The target is cytochrome c oxidase subunit III from bacteria, possibly a single domain of it: MPLILIFIFVFSNGFSDDFITHFEYGQMLYQNPRGIGCHECHGLKGKGKPIVTYKENGKTKKILAPEIYSLPKKRFFEALYDKKAKLMPKYFLTKDEVQSLYDYLRAVNVRAD

The starting design is a 73-residue minibinder: GIDSMIQALEVLKNYAKDEKVRKRAEELLEKAKKKRDNITKEEYSKMRIEAFYILIEMGISPFKLRKLVKESQ

Folding the sequences together gives this model.
């Protein structure tokens, strides 16, 4: 009896493991920032991509969401609070959440080498 | 693991101010408890994603979550 109880207690090794890492949280927040996911416009790694393609006078035109993973930290934070951006949604994000987004974008591109 | 997630969900259930978020945490917690000894890798992965959505809805970072779990002990 006591050995079974001790055995169960020892097998609680899951307590040493967070079920979510800082990177995983930032990745999820990037895709679910309480609004349209950042990746819908900027791509999963923040490398930018075309978001609108249209024709004007028979010519194909594109609107691009820029690369954001290499922005200096100050510029990244300012961009999220810049209400003058016409195509960028305004998000309700805390400073810690914005920091998590920044950290994810830097980390995901370092790992890609 | 699953035990870490269960511990976190207990704390999130008690911390949640919004009834809808609290109910989501309670439902996931009970499901996790029932499946703990027989959970597959795929089931755990799905539950972990739901736990992520609860964290994001509550605005709780992993750092804050660890502090809340420690304070509950």
């Amino acid at each position: 009896m006591p050995l079974i109880l001790i055995f169960i207690f020892v097998f609680s090794n899951g307590f040493s493991d967070d079920f979510i890492t800082h990177f995983e949280y930032g990745q999820m927040l990037y895709q679910n920032p309480r609004g349209i996911g950042c990746h819908e416009c900027h791509g999963l790694k923040g490398k930018g991509k075309p978001i609108v393609t249209y024709k004007e006078n028979g010519k194909t035109k594109k609107i691009l969401a820029p690369e954001i993973y290499s922005l200096p930290k100050k510029r990244f934070f300012e961009a999220l609070y810049d209400k003058k951006a016409k195509l960028m949604p305004k998000y309700f994000l805390t400073k810690d959440e914005v920091q998590s987004l920044y950290d994810y974008l830097r980390a995901v591109n370092v790992r890609a080498d | 693991g699953i035990d870490s997630m269960i511990q976190a969900l207990e704390v999130l259930k008690n911390y949640a101010k919004d009834e809808k978020v609290r109910k989501r945490a309670e439902e996931l917690l009970e499901k996790a408890k029932k499946k703990r000894d027989n959970i597959t890798k795929e089931e755990y992965s799905k539950m972990r994603i739901e736990a992520f959505y609860i964290l994001i809805e509550m605005g709780i970072s992993p750092f804050k979550l660890r502090k809340l779990v420690k304070e509950s002990q």

The site on the target combines a loop, Asp17 to Thr21, with a helical face bearing Glu24, Tyr25, Met28 and Leu29. Asn32, Arg34 and Glu97 lie alongside. The binder meets it mainly with helix 3, flanked by helices 1 and 4.

All structures and outcomes here are computed rather than measured, with each swap judged by how a predictive model rates the interface. Each step starts from the reference, the best design so far.

## Positions 44, 62 and 66

What comes of glutamate in place of the binder's Tyr44, alanine in place of Pro62 and lysine in place of Arg66?

The design ranks worse, and the starting sequence remains the reference. On helix 4, Pro62 rests against the target's Ile20 and Tyr25, whereas the smaller alanine reaches only Tyr25. Lysine preserves arginine's salt bridge to the target's Asp18. On helix 3, glutamate gives up tyrosine's faint touch on the target's Phe19. Reduced nonpolar contact may be the cost, but no single swap can be blamed.

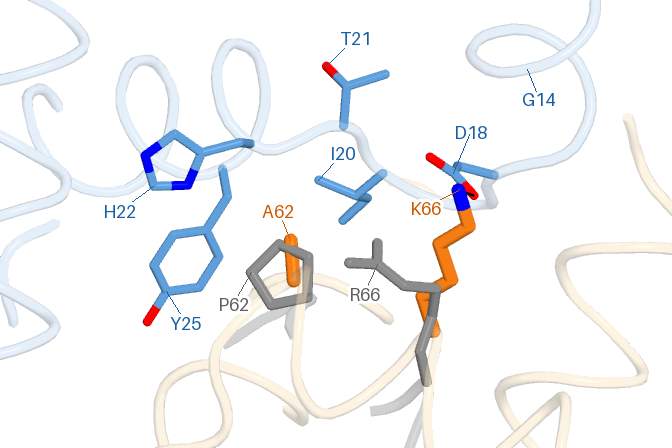
Alanine in place of Pro62 and lysine in place of Arg66 near the target's Asp18, Ile20 and Tyr25, with old side chains gray, new ones orange and target residues blue. These views use one predicted model apiece and draw its polar contacts as dashes; the discussion ignores those that don't recur across predictions.

## Position 8

How does isoleucine fare in place of Ala8, on the binder's helix 1?

It is computed to be unfavorable and is dropped. Alanine's methyl group lies against the target's Phe19. With isoleucine, the model cannot place the binder reliably, so there are no new contacts to read. A bulky, branched side chain may simply not fit beside the ring.

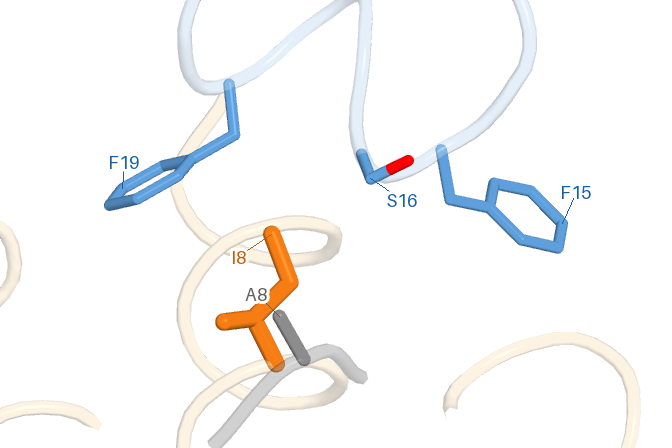
Isoleucine in place of Ala8, with the target's Phe15, Ser16 and Phe19.

## Position 55

What happens with serine in place of Leu55, on the binder's helix 3?

The modelled interface deteriorates sharply, and the reference stands. Leucine makes hydrophobic contact with the target's Ile20, while the serine variant yields no trustworthy arrangement of the two chains. A short, polar side chain probably leaves this oily patch poorly covered, and it might also weaken the helix.

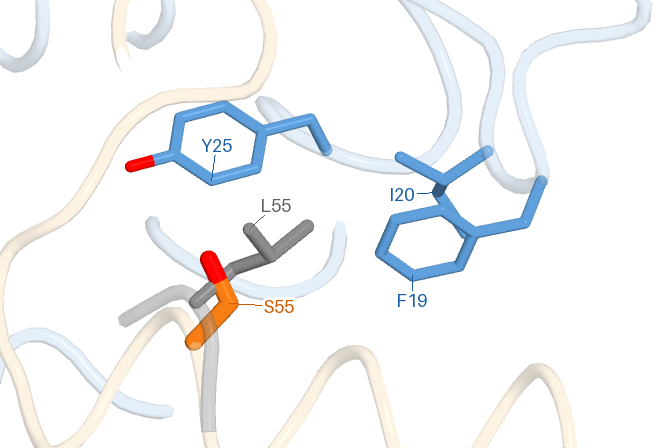
Serine in place of Leu55, with the target's Phe19, Ile20 and Tyr25.

## Positions 4, 52 and 63

What about arginine in place of the binder's Ser4, methionine in place of Phe52 and glutamate in place of Phe63?

This combination ranks better and becomes the reference. On helix 1, serine's hydrogen bond to the backbone of the target's Asp17 gives way to arginine lying against Phe19. On helix 3, methionine covers the same target residues as phenylalanine: Ile20, Glu24 and Met28. Position 63, on helix 4, has no lasting contact before or after.

The binder's Ile56 also gains the target's Tyr25, while Leu55 eases away from Ile20. Flexible methionine may let the helix settle differently, though the credit belongs to the swaps as a group.

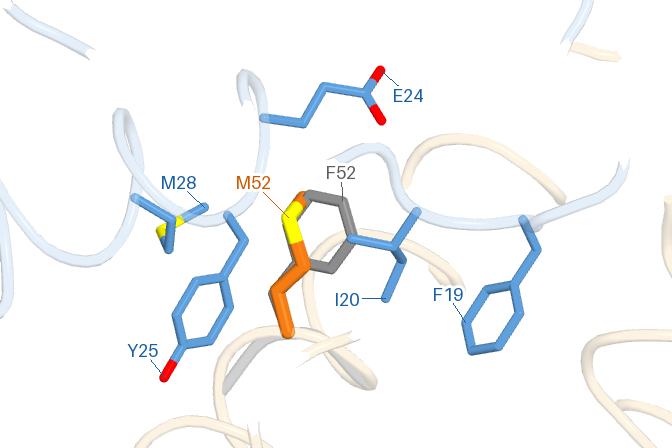
Methionine in place of Phe52, with the target's Ile20, Glu24, Tyr25 and Met28.

## Position 65

Does glutamine in place of Leu65, on the binder's helix 4, make a difference?

The ranking is essentially unchanged, so leucine stays. Leucine sits against the target's Phe19, which the polar glutamine only grazes. Meanwhile, the binder's Leu55 regains its contact with the target's Ile20. Either that compensates, or this side of the Phe19 ring contributes little.

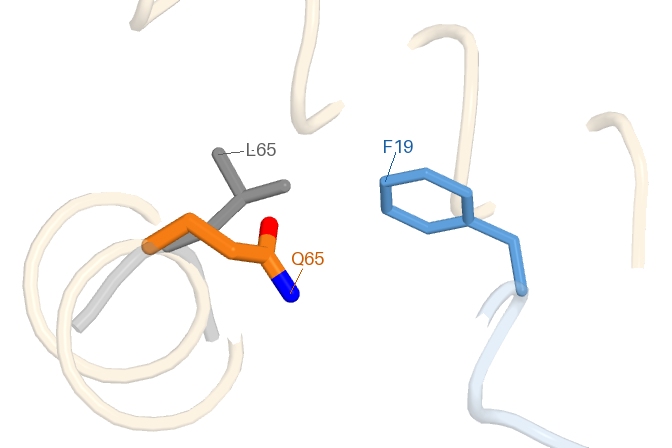
Glutamine in place of Leu65, with the target's Phe19.

## Position 56

What is the effect of aspartate in place of Ile56, on the binder's helix 3?

The design ranks far worse and is set aside. Isoleucine nestles among the target's Tyr25, Met28 and Leu29, and its backbone forms a hydrogen bond with Arg34. Aspartate retains that bond and the Met28 contact, and even adds a salt bridge to Arg34. However, it loses Tyr25 and Leu29 and brings a negative charge close to the target's Glu97. The new ion pair apparently cannot repay the lost hydrophobic packing and the likely repulsion.

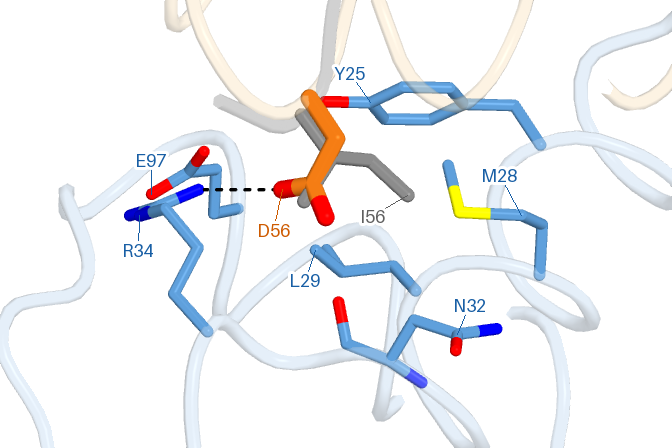
Aspartate in place of Ile56, with the target's Tyr25, Met28, Leu29, Arg34 and Glu97.

## Position 56 again

And with tyrosine in place of the binder's Ile56?

The swap is computed to be strongly unfavorable, and isoleucine remains. Tyrosine keeps the target's Tyr25 and Leu29, reaches Arg34 and Glu97, and hydrogen-bonds to the backbone of Asn32. It loses Met28 and the backbone bond to Arg34.

The binder also shifts. Its Met52 leaves the target's Ile20 and Glu24 for Tyr25, and its Tyr53 leaves Met28. The ring seems too large for this spot, gaining contacts at its neighbors' expense.

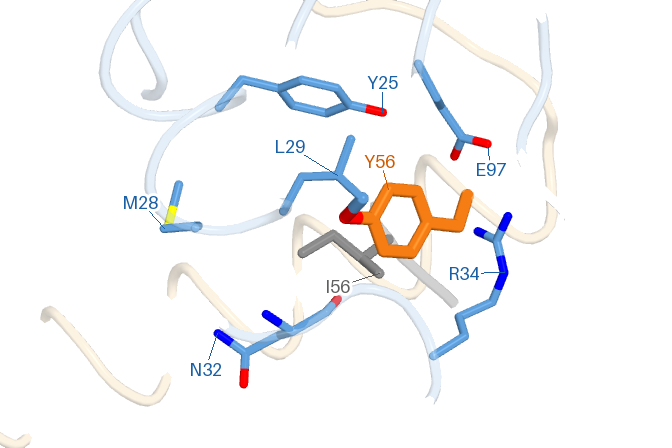
Tyrosine in place of Ile56, with the target's Tyr25, Met28, Leu29, Asn32, Arg34 and Glu97.

## Position 44

How does the binder respond to leucine in place of Tyr44, on helix 3?

The modelled interface deteriorates, so the swap is not kept. Tyrosine only brushes the target's Phe19, and leucine makes no consistent contact with the target. Losing so faint a touch does not clearly explain the result.

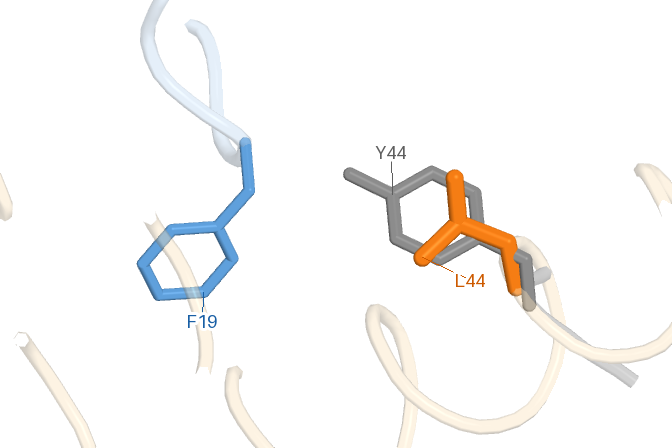
Leucine in place of Tyr44, with the target's Phe19.

## Position 44 again

What does isoleucine do in place of the binder's Tyr44?

It ranks worse, leaving the reference as it is. Like leucine, it loses the light touch on the target's Phe19 and finds no other partner. Hydrophobic character alone seems insufficient here. Tyrosine may help through its reach or by supporting the binder's own fold, but the contacts cannot settle this.

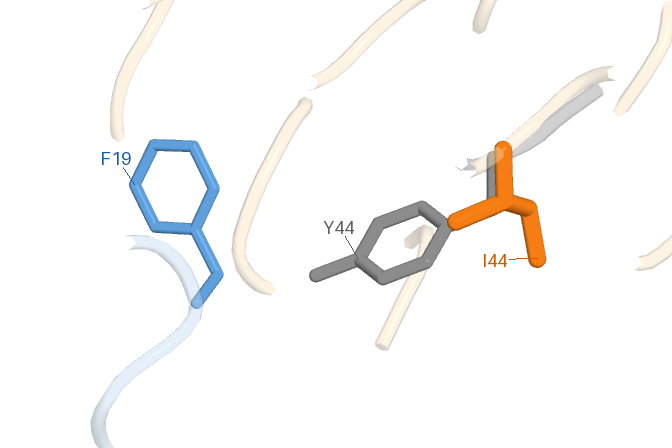
Isoleucine in place of Tyr44, with the target's Phe19.

## Position 55 again

What follows from methionine in place of the binder's Leu55?

The modelled interface improves, and this design becomes the reference. By now, leucine only skims the target's Ile20 and Tyr25, whereas methionine lies firmly against Tyr25. Its longer, unbranched chain probably closes a gap, and its sulfur is well suited to an aromatic neighbor. Taken with the serine result, this suggests that the position needs both nonpolar character and reach.

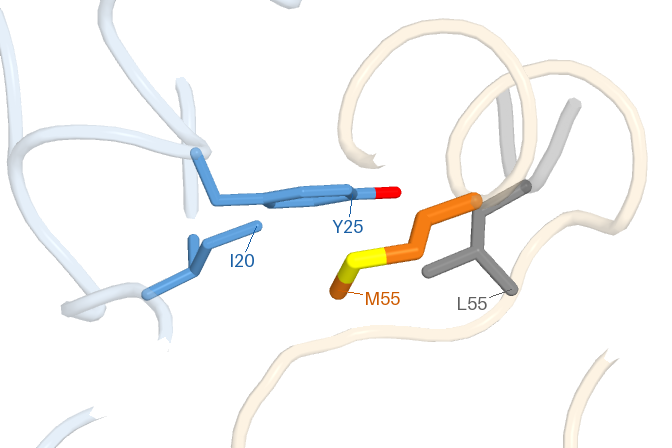
Methionine in place of Leu55, with the target's Ile20 and Tyr25.

## Position 45

Does anything change with glutamine in place of Ser45, on the binder's helix 3?

The design ranks about level with the reference, and serine is retained. Neither side chain engages the target steadily. Exchanging one neutral, polar residue for another away from the contact surface plausibly leaves the interface undisturbed.

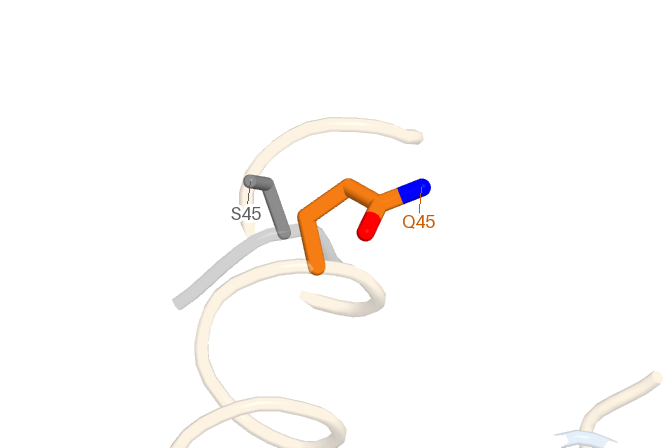
Glutamine in place of Ser45, with no target residue near enough to be drawn.

## Position 53

What results from phenylalanine in place of Tyr53, on the binder's helix 3?

The swap is computed to be about neutral and is not carried forward. Both rings rest on the target's Met28 and Asn32. The two residues differ only by tyrosine's hydroxyl group, so the ring appears to supply the contact with little help from the hydroxyl.

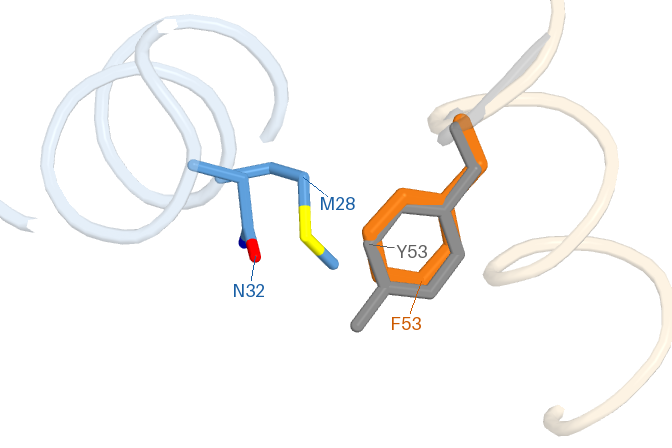
Phenylalanine in place of Tyr53, with the target's Met28 and Asn32.

## Position 4

How does asparagine compare in place of Arg4, on the binder's helix 1?

The ranking barely moves, and arginine stays. In the current reference, arginine lies along the target's Asp17. The shorter, uncharged asparagine makes only glancing contact with Ser16, Asp18 and Phe19. A positive charge therefore seems dispensable here, despite the acidic loop nearby.

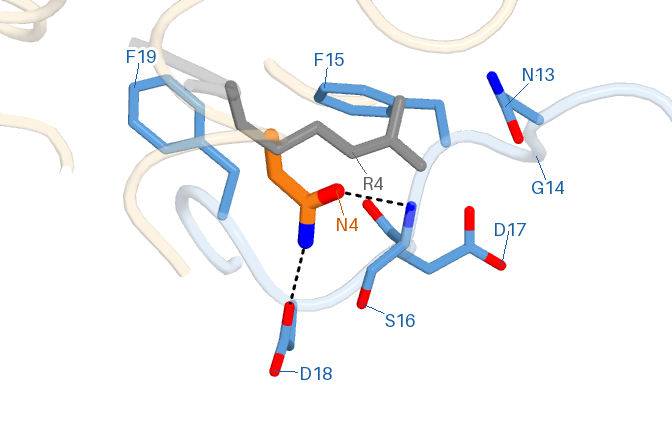
Asparagine in place of Arg4, with the target's Asn13 through Phe19.

## Position 56, another swap

Where does phenylalanine in place of the binder's Ile56 lead?

The design ranks far worse and is discarded. Phenylalanine touches the target's Tyr25, Leu29 and Glu97, but loses isoleucine's Met28 contact and backbone bond to Arg34. As with tyrosine, the binder's Met52 trades Ile20 and Glu24 for Tyr25, and Tyr53 lets go of Met28. New contacts from the binder's Arg48 to Met28 and Ile49 to Asn32 do not make up for this. Since both rings disturb the same neighbors, bulk is a likelier cause than tyrosine's hydroxyl.

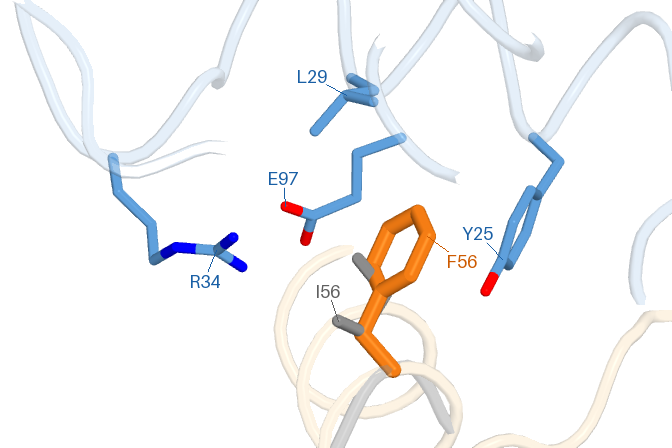
Phenylalanine in place of Ile56, with the old binder overlaid on the new pose and the target's Tyr25, Leu29, Arg34 and Glu97.

## Positions 4, 48 and 63

What is the outcome with lysine in place of the binder's Arg4, asparagine in place of Arg48 and tyrosine in place of Glu63?

The modelled interface deteriorates greatly, and none of the swaps is kept. Lysine stays against the target's Asp17 and adds a hydrogen bond to its backbone. On helix 3, Arg48 forms a salt bridge with the target's Glu24 and a hydrogen bond to the backbone of Phe19, and the short, neutral asparagine manages neither. Glu63, which in this reference hydrogen-bonds to the target's His22, gives way to a tyrosine with no stable partner. The loss of Arg48 is a plausible cause, but this step does not isolate it.

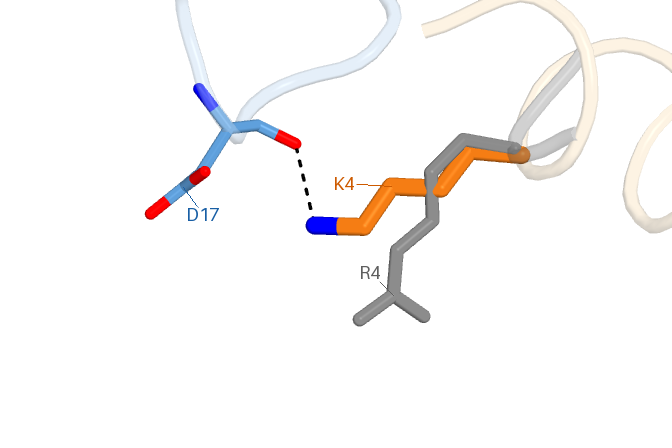
Lysine in place of Arg4, with the old binder overlaid on the new pose and the target's Asp17.

## Position 59

What does serine bring in place of Gly59, in the loop after the binder's helix 3?

The swap is computed to be favorable and enters the reference. Glycine, lacking a side chain, hardly meets the target's Tyr25 and Glu97. Serine forms a hydrogen bond with Glu97. Its small hydroxyl group probably suits this spot because it gives the carboxylate a partner with little added bulk.

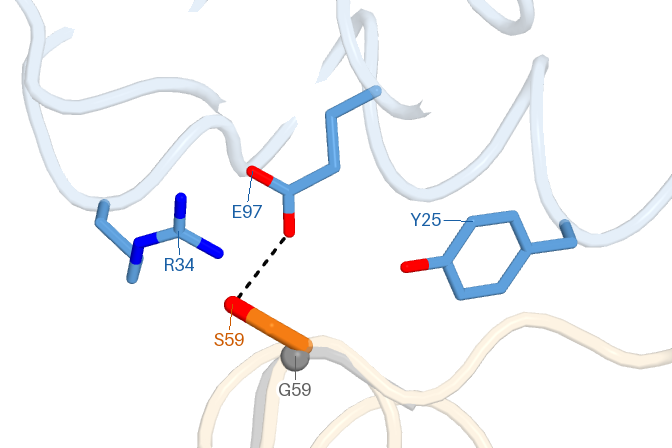
Serine in place of Gly59, with the target's Tyr25, Arg34 and Glu97.

## The resulting design

The best design overall carries Arg4, Met52, Met55, Ser59 and Glu63: GIDRMIQALEVLKNYAKDEKVRKRAEELLEKAKKKRDNITKEEYSKMRIEAMYIMIEMSISPEKLRKLVKESQ

It ranks far better than the start and its interface is predicted with confidence, though real binding remains untested.

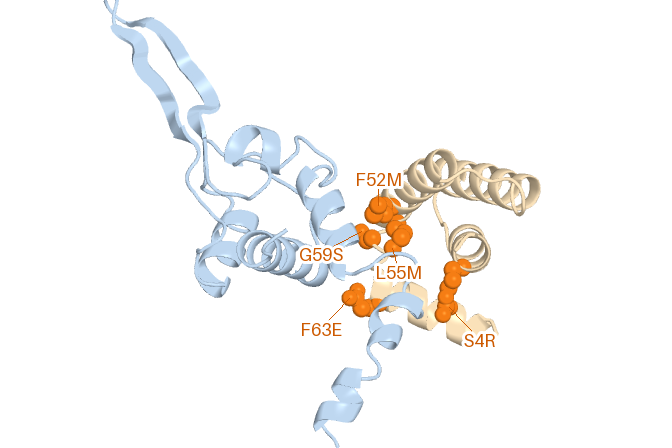
The whole final complex, with the target pale blue, the binder pale orange and the side chains that differ from the start as orange spheres.

## What this target wants

The predictions favor a closely fitted, nonpolar face on the binder's helix 3. Ile56 suits the patch formed by the target's Tyr25, Met28 and Leu29, and Met55 reaches Tyr25. Met52, adopted within a group of swaps, spans Ile20, Glu24 and Met28, while either tyrosine or phenylalanine serves at position 53. The binder's Met5, Ala8 and Ala51 surround the target's Phe19, and Pro62 covers Ile20, Thr21 and Tyr25.

Among polar contacts, the predictions favor a small hydrogen-bond donor at binder position 59 for the target's Glu97. They also support keeping Arg48 for Glu24 and the Phe19 backbone, although that evidence comes from a combined step. Binder positions 4, 45 and 65 tolerate the neutral, polar alternatives tried.

The modelled results argue against aromatic rings or a negative charge at binder position 56, a small polar residue at 55, added bulk at 8, and leucine or isoleucine in place of Tyr44.